The target was a bacterial four-helix bundle protein. Its site was a largely helical surface that mixed charged side chains with exposed hydrophobic ones, and the binder was a nanobody (VHH). All structures and binding effects described here were predicted by computation, and none was measured.

Target sequence: MDKPHKKLDVWKLSMELSRRIYHLTAGNPGEGKFGLVPQMRRAAVSVPSNLAKGAARSSDNEFRNFLSIARSSLSELDTQLDLSQQLGFITVESRSEVDGLLTRVDKMLYALYQLKKGIVPSK

Starting nanobody sequence: QVQLQESGGGLVQAGGSLRLSCAASGSTSGIEFYDWDRQAPGKQRELVATIDSEGLALYADSVKGRFTISRDNAKNTVYLQMNSLKPEDTAVYYCNAGIPIRFGNGLNYWGQGTQVTVSS

Co-folded model of the target and the binder:
Amino acid sequence: MDKPHKKLDVWKLSMELSRRIYHLTAGNPGEGKFGLVPQMRRAAVSVPSNLAKGAARSSDNEFRNFLSIARSSLSELDTQLDLSQQLGFITVESRSEVDGLLTRVDKMLYALYQLKKGIVPSK
Amino acid sequence: QVQLQESGGGLVQAGGSLRLSCAASGSTSGIEFYDWDRQAPGKQRELVATIDSEGLALYADSVKGRFTISRDNAKNTVYLQMNSLKPEDTAVYYCNAGIPIRFGNGLNYWGQGTQVTVSS
Repeated sequence: MDKPHKKLDVWKLSMELSRRIYHLTAGNPGEGKFGLVPQMRRAAVSVPSNLAKGAARSSDNEFRNFLSIARSSLSELDTQLDLSQQLGFITVESRSEVDGLLTRVDKMLYALYQLKKGIVPSK
Repeated sequence: QVQLQESGGGLVQAGGSLRLSCAASGSTSGIEFYDWDRQAPGKQRELVATIDSEGLALYADSVKGRFTISRDNAKNTVYLQMNSLKPEDTAVYYCNAGIPIRFGNGLNYWGQGTQVTVSS
């Protein structure tokens, strides 16, 4: 299905982040399999999913609401990555491999939010 | 610390072109993002364009197809090529450089702005 969100570079970037989270969590111990891994994967997939929902809306205000939800899911994922590292499910090195993508996705979600509002917050 | 120096503003006729430059100096190694913002008299500042370290760019709808943001990482410089200028593009244009910190506001550095005036 050819939909407006598939033309968005930020959606493509968030899909790549989701792929990287699936690869990062593929080797986790059984204890993580039923707890933290499914939650991390759900949070990662929520980012492009909310971009898709927002892009399907007819108003910029509704789109901005879904962008906020996507950024919240990214914050949730970052917290879960911190916990996974502290529990020894992933290494510092493995975690750092996705840090760049997390940062880029977050900035681009915020920029898109600002562009739909037309107002830049003061410093 | 990072200092930003904008240049390339001026007076131009409608339909004309200008190229803005913003040179970053100082502790530039952590800069991931550059933004161009503008503020017209009596209006709120608005984001015009953003570019990340990989060259991914986003634009305001009002400038799409007319403006192009680009960066030269070797020179620590970001550009805004502005074509088909309209009187509505008249504003002070500000460069912003960002060093991100996740879940904080990060470090942002602003230039002093450069005036762009488009006469009809």

Residues were numbered sequentially along each chain, not by an antibody scheme. In the starting model, the nanobody's CDR1 and CDR2 lay over target T103, R104, K107 and M108. CDR3 reached toward target S75 and D78, while framework residues met the stretch from target A111 onward. Every change was made in the nanobody and compared with the parent, meaning the best design up to that point.

Trial 1, A57T+G104R, was predicted to boost binding. Neither A57 in CDR2 nor G104 in CDR3 had made a persistent contact, and their replacements only grazed the target, T57 at target D9 and R104 at target R71. Such light contacts did not explain the gain or show which change produced it. Both were carried forward.

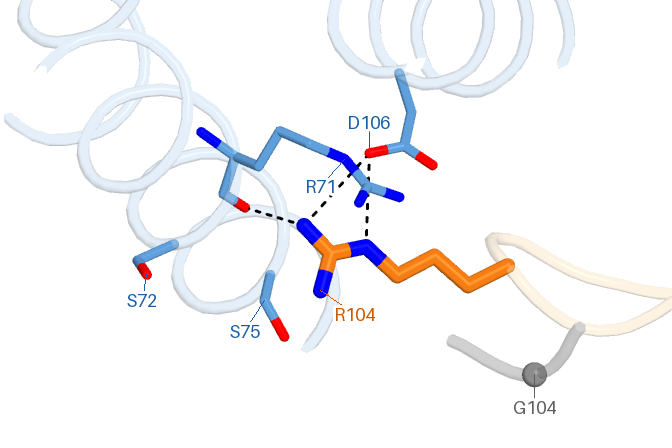
G104R near target R71, S72, S75 and D106, with the old binder overlaid on the new pose; in close-ups the old side chain is gray, the new one orange and target residues blue. In every panel, a dashed line is a polar contact in that particular model; only those that persist from model to model count as bonds in the text.

In trial 2, R102L+R104D ranked worse, and the parent was kept. Nanobody R102 in CDR3 had formed a salt bridge with target D78 while lying near the like charge of target R95. The leucine instead rested against target D78, L102 and D106, and nanobody D104 still only brushed target R71. Removing positive charge and adding negative charge may have been a poor match for this partly acidic patch, although the two changes could not be separated.

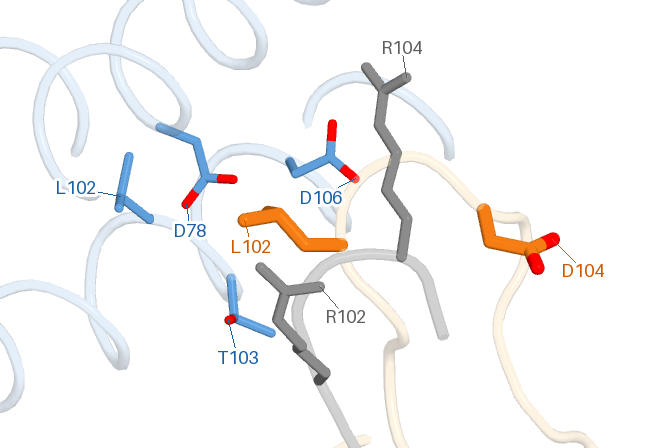
R102L+R104D near target D78, L102, T103 and D106, with the old binder overlaid on the new pose.

Trial 3 introduced T50P+L56T in CDR2, and predicted binding was weaker. P50 kept the threonine's contact with target M108 and added A111. T56 still touched target D9 and M108 and gained a hydrogen bond to target R104, but nanobody K64 now approached the like charge of target K116. Proline may have strained the strand, or threonine may have covered the methionine less well than leucine. The pair was dropped.

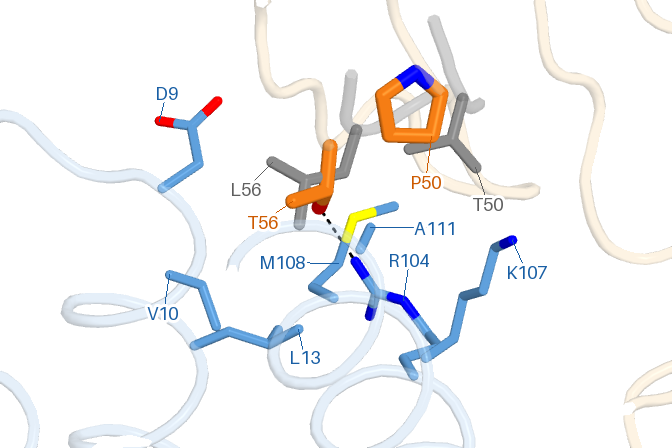
T50P+L56T beside target D9, V10, L13, R104, K107, M108 and A111.

R102S, in trial 4, was favored by the calculation and joined the parent. The serine made no lasting contact, so both the salt bridge to target D78 and the proximity to target R95 disappeared. Meanwhile, nanobody R104 gained a hydrogen bond to target S75. A small residue may have relieved repulsion and let the loop settle. The result also suggested that the lost salt bridge alone had not caused the setback in trial 2.

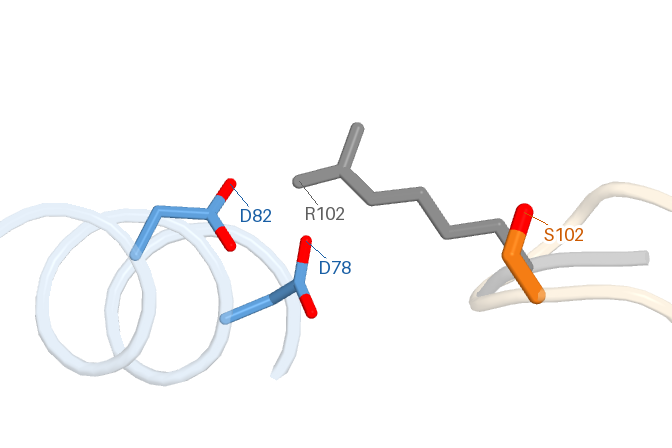
R102S with target D78 and D82.

Trial 5, F33L+D35R, was predicted to impair binding severely and was rejected. In the parent's CDR1, F33 lay across target T103, R104 and K107, and D35 formed a salt bridge with K107. The variant could not be placed reliably, so its contacts were unknown. A smaller hydrophobic group and a positive charge facing the lysine were both plausible liabilities.

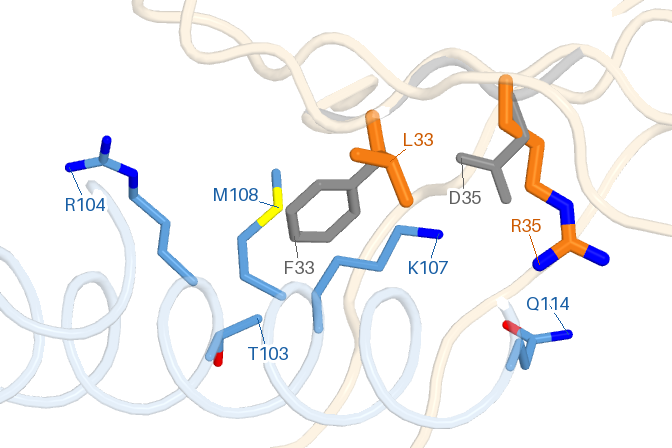
F33L+D35R near target T103, R104, K107, M108 and Q114, with the variant overlaid on the earlier design's pose.

In trial 6, D52W ranked far worse and was not retained. D52 in CDR2 had paired with target R104 and touched M108. The tryptophan lay against target K107 and M108, and nanobody E54 took over the salt bridge. However, nanobody T50 and L58 both lost M108, and L58 shifted from target L112 to L115. The bulky ring appeared to disrupt the fit around the methionine.

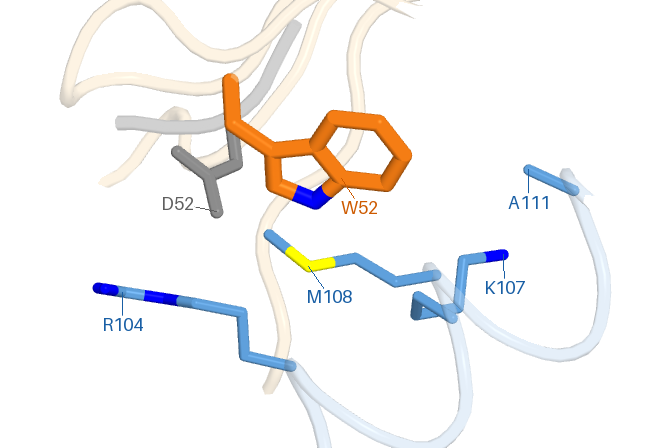
D52W among target R104, K107, M108 and A111.

Trial 7 combined E32A+G98Q, which was predicted to improve binding, and both changes entered the parent. Alanine gave up the salt bridge that E32 in CDR1 had made with target R104. In CDR3, where G98 had made no regular contact, glutamine formed a hydrogen bond to target K107. That bond may have outweighed a dispensable ion pair, since nanobody D52 also engaged the arginine, but neither change was tested alone.

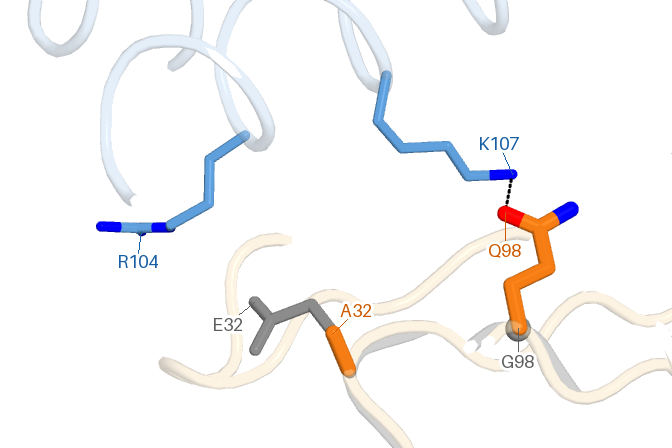
E32A+G98Q with target R104 and K107.

With F103Q, in trial 8, predicted binding was much weaker, so the phenylalanine stayed. Its ring in CDR3 had nestled among target L74, S75, D78, L102 and D106. Glutamine formed hydrogen bonds to target S75 and D106 but no longer reached L102, and nanobody R104 lost the salt bridge it made with D106 in the parent. Polar bonds apparently could not replace a ring that covered the leucines and perhaps positioned the neighboring arginine.

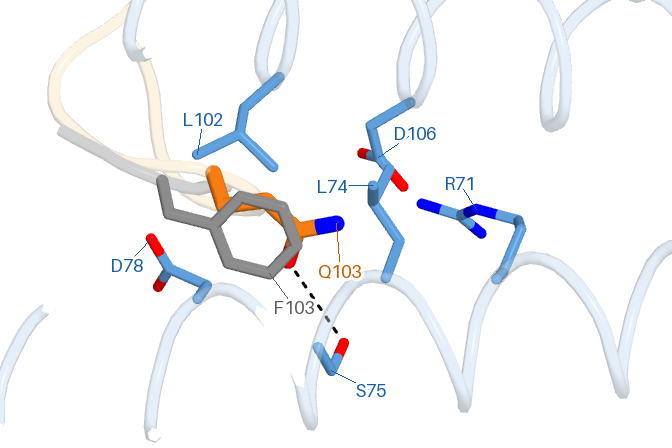
F103Q among target R71, L74, S75, D78, L102 and D106.

Trial 9, D35Y+T50F, left predicted binding essentially unchanged, and the parent stood. Y35 exchanged the salt bridge with target K107 for glancing contacts with K107, Y110 and A111. F50 extended from target M108 to K107 and A111, while nanobody D52 lost M108 and P100 lost target T103. The added aromatic surface may have offset these losses, so the aspartate was not indispensable in this combination.

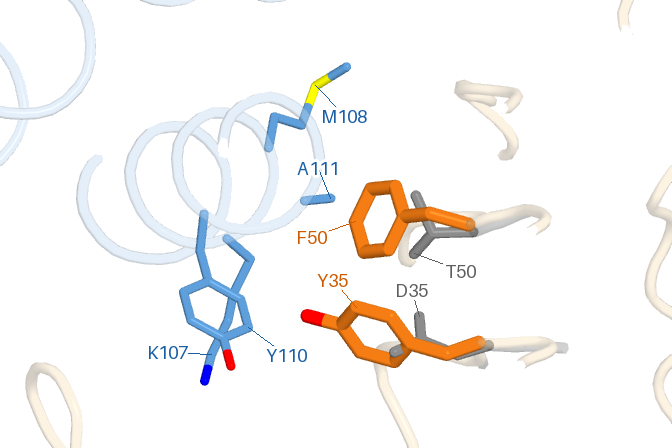
D35Y+T50F beside target K107, M108, Y110 and A111.

The calculation disfavored L56I+R104K in trial 10, and neither was kept. I56 preserved the contacts with target D9 and M108 and added L13. Nanobody R104 had made a hydrogen bond to the backbone of target R71 and a salt bridge to D106. Lysine lost both and bonded to target S75 instead, while remaining near the positive charge of R71. Arginine's broader guanidinium group may have spanned these partners better, though a cost from the isoleucine could not be excluded.

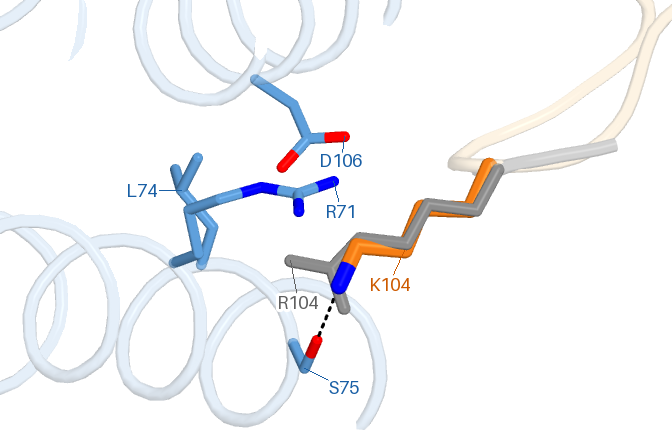
R104K with target R71, L74, S75 and D106.

Trial 11, E54W, was predicted to diminish binding sharply and was discarded. E54 in CDR2 had rested against target R104, whereas the tryptophan met target R20, S96 and E97 in a different binding pose. Replacing an acid beside the arginine with a large ring may have destabilized the original arrangement.

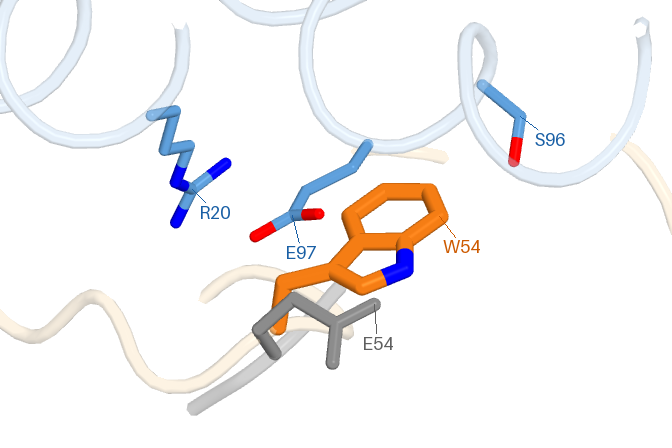
E54W near target R20, S96 and E97, with the old binder overlaid on the new pose.

In trial 12, F33Y+T50M ranked below the parent and was set aside. Y33 kept target K107 but lost T103 and R104, suggesting that the added hydroxyl was poorly accommodated. M50 reached target K107 and A111 as well as M108. As with F50 in trial 9, nanobody D52 lost M108 and P100 lost target T103, so larger residues at position 50 may have displaced other contacts.

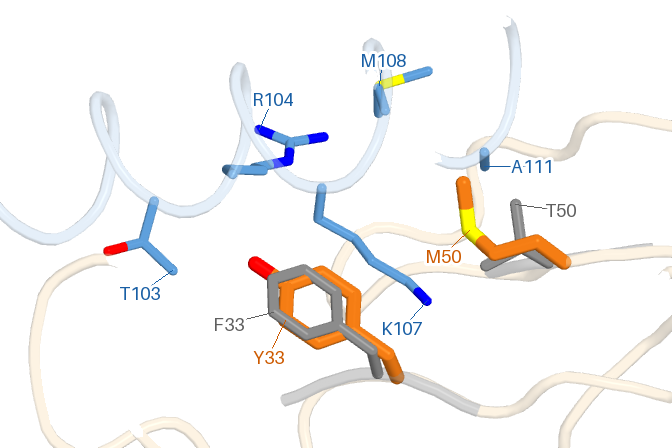
F33Y+T50M beside target T103, R104, K107, M108 and A111.

Predicted binding was far weaker for D52W+Y59R in trial 13, and the parent was unchanged. Position 59 in CDR2 only skimmed target L115 with either side chain. W52 again lay against target K107 and M108 and ceded the R104 salt bridge to nanobody E54. Nanobody T50 lost M108, and F33 lost target T103 and R104. The resemblance to trial 6 pointed to the tryptophan as the likely cause.

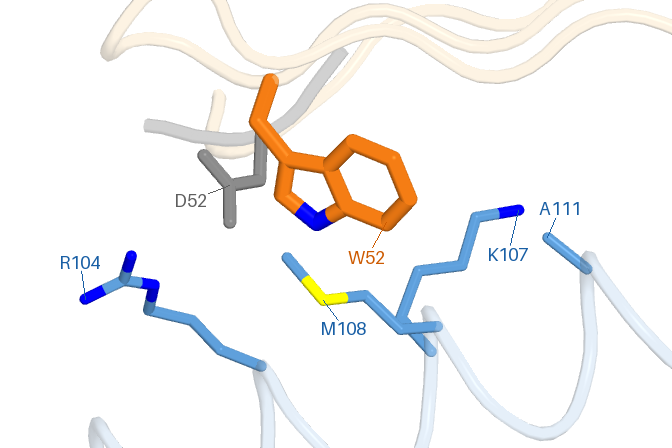
D52W with target R104, K107, M108 and A111.

Trial 14, Y59F+F103Q, was predicted to impair binding and was not adopted. F59, like the tyrosine, made only marginal contact with target L115. Q103 retained target D78 and D106 but lost L74, S75 and L102, and nanobody R104 lost its bonds to target D106 and the R71 backbone. This agreed with trial 8, although the contacts did not explain why the penalty was smaller.

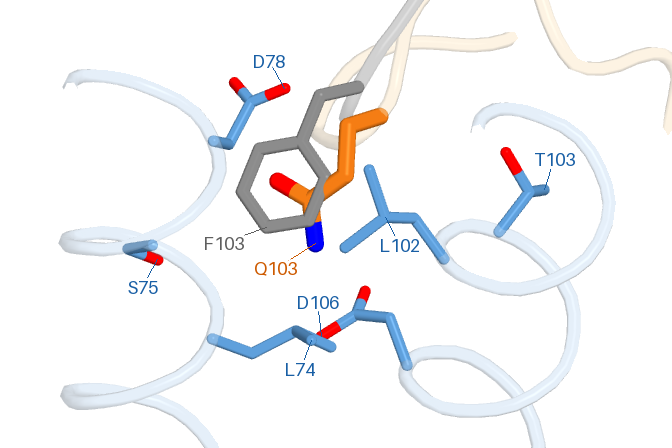
F103Q near target L74, S75, D78, L102, T103 and D106.

F33S+R104D ranked far worse in trial 15 and was abandoned. No dependable pose emerged. Serine removed the ring that had covered target T103, R104 and K107, while aspartate put a negative charge in place of the arginine paired with target D106. Either change could have undermined the interface.

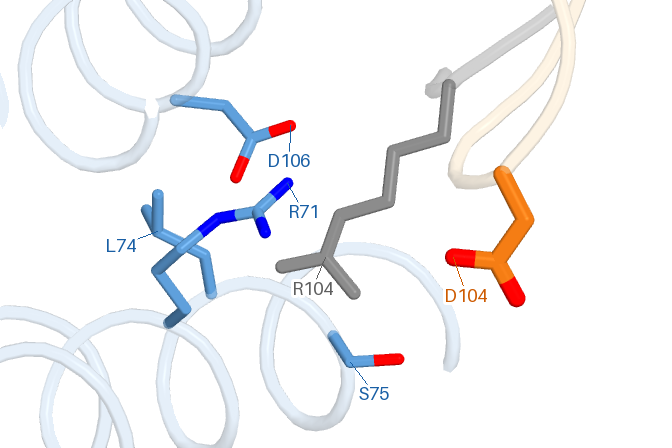
R104D near target R71, L74, S75 and D106, with the variant overlaid on the earlier design's pose.

In trial 16, F33V+T50S was strongly disfavored by the calculation and was also dropped. V33 held only target K107 of the phenylalanine's partners, and S50 made just faint contact with target M108 and A111. Nanobody L58 gained target L115, but D35 lost its salt bridge to K107, L47 lost Q114 and D52 lost M108. Shrinking both side chains probably left the center of the interface underfilled.

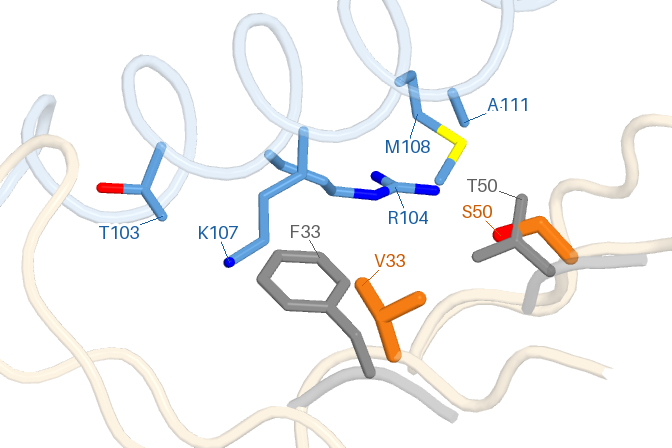
F33V+T50S beside target T103, R104, K107, M108 and A111.

The best design was the parent established in trial 7, carrying E32A+A57T+G98Q+R102S+G104R. It ranked far better than the starting nanobody, and its interface was modelled with confidence.

Final nanobody sequence: QVQLQESGGGLVQAGGSLRLSCAASGSTSGIAFYDWDRQAPGKQRELVATIDSEGLTLYADSVKGRFTISRDNAKNTVYLQMNSLKPEDTAVYYCNAQIPISFRNGLNYWGQGTQVTVSS

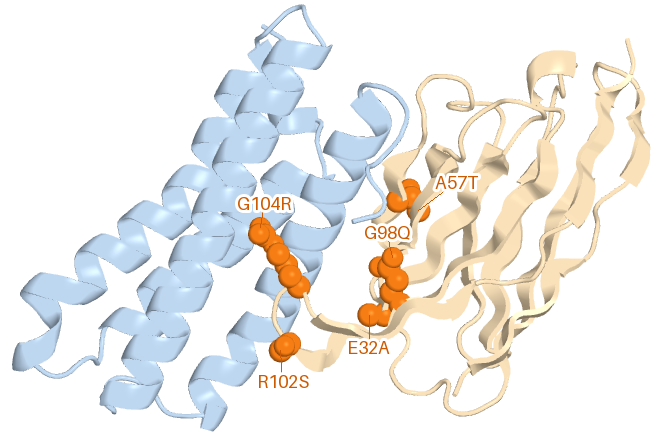
The whole final complex, with the target in pale blue, the binder in pale orange and side chains that differ from the start as orange spheres.

Overall, the predictions favored a binder that engaged two neighboring patches. Around target T103, R104, K107 and M108, they favored phenylalanine at nanobody position 33, acids at 52 and 54 near the arginine, and D35 and Q98 as partners for the lysine. T50, L56 and L58 covered the methionine with side chains of moderate size. At the patch spanning target R71 to D78, L102 and D106, they favored F103 over the leucines, an arginine at 104 able to reach both D106 and the R71 backbone, and a small serine at 102. Framework L47 against target A111, Q114 and L115, and D61 paired with target K116, persisted but were never varied.

The clearest things to avoid, by these predictions, were tryptophan at 52 or 54 and glutamine at 103. Every variant that replaced F33 or the arginine at 104 also ranked worse, as did the one with arginine at 35, though always alongside a second change. Added contacts were not enough to improve predicted binding when existing ones were displaced.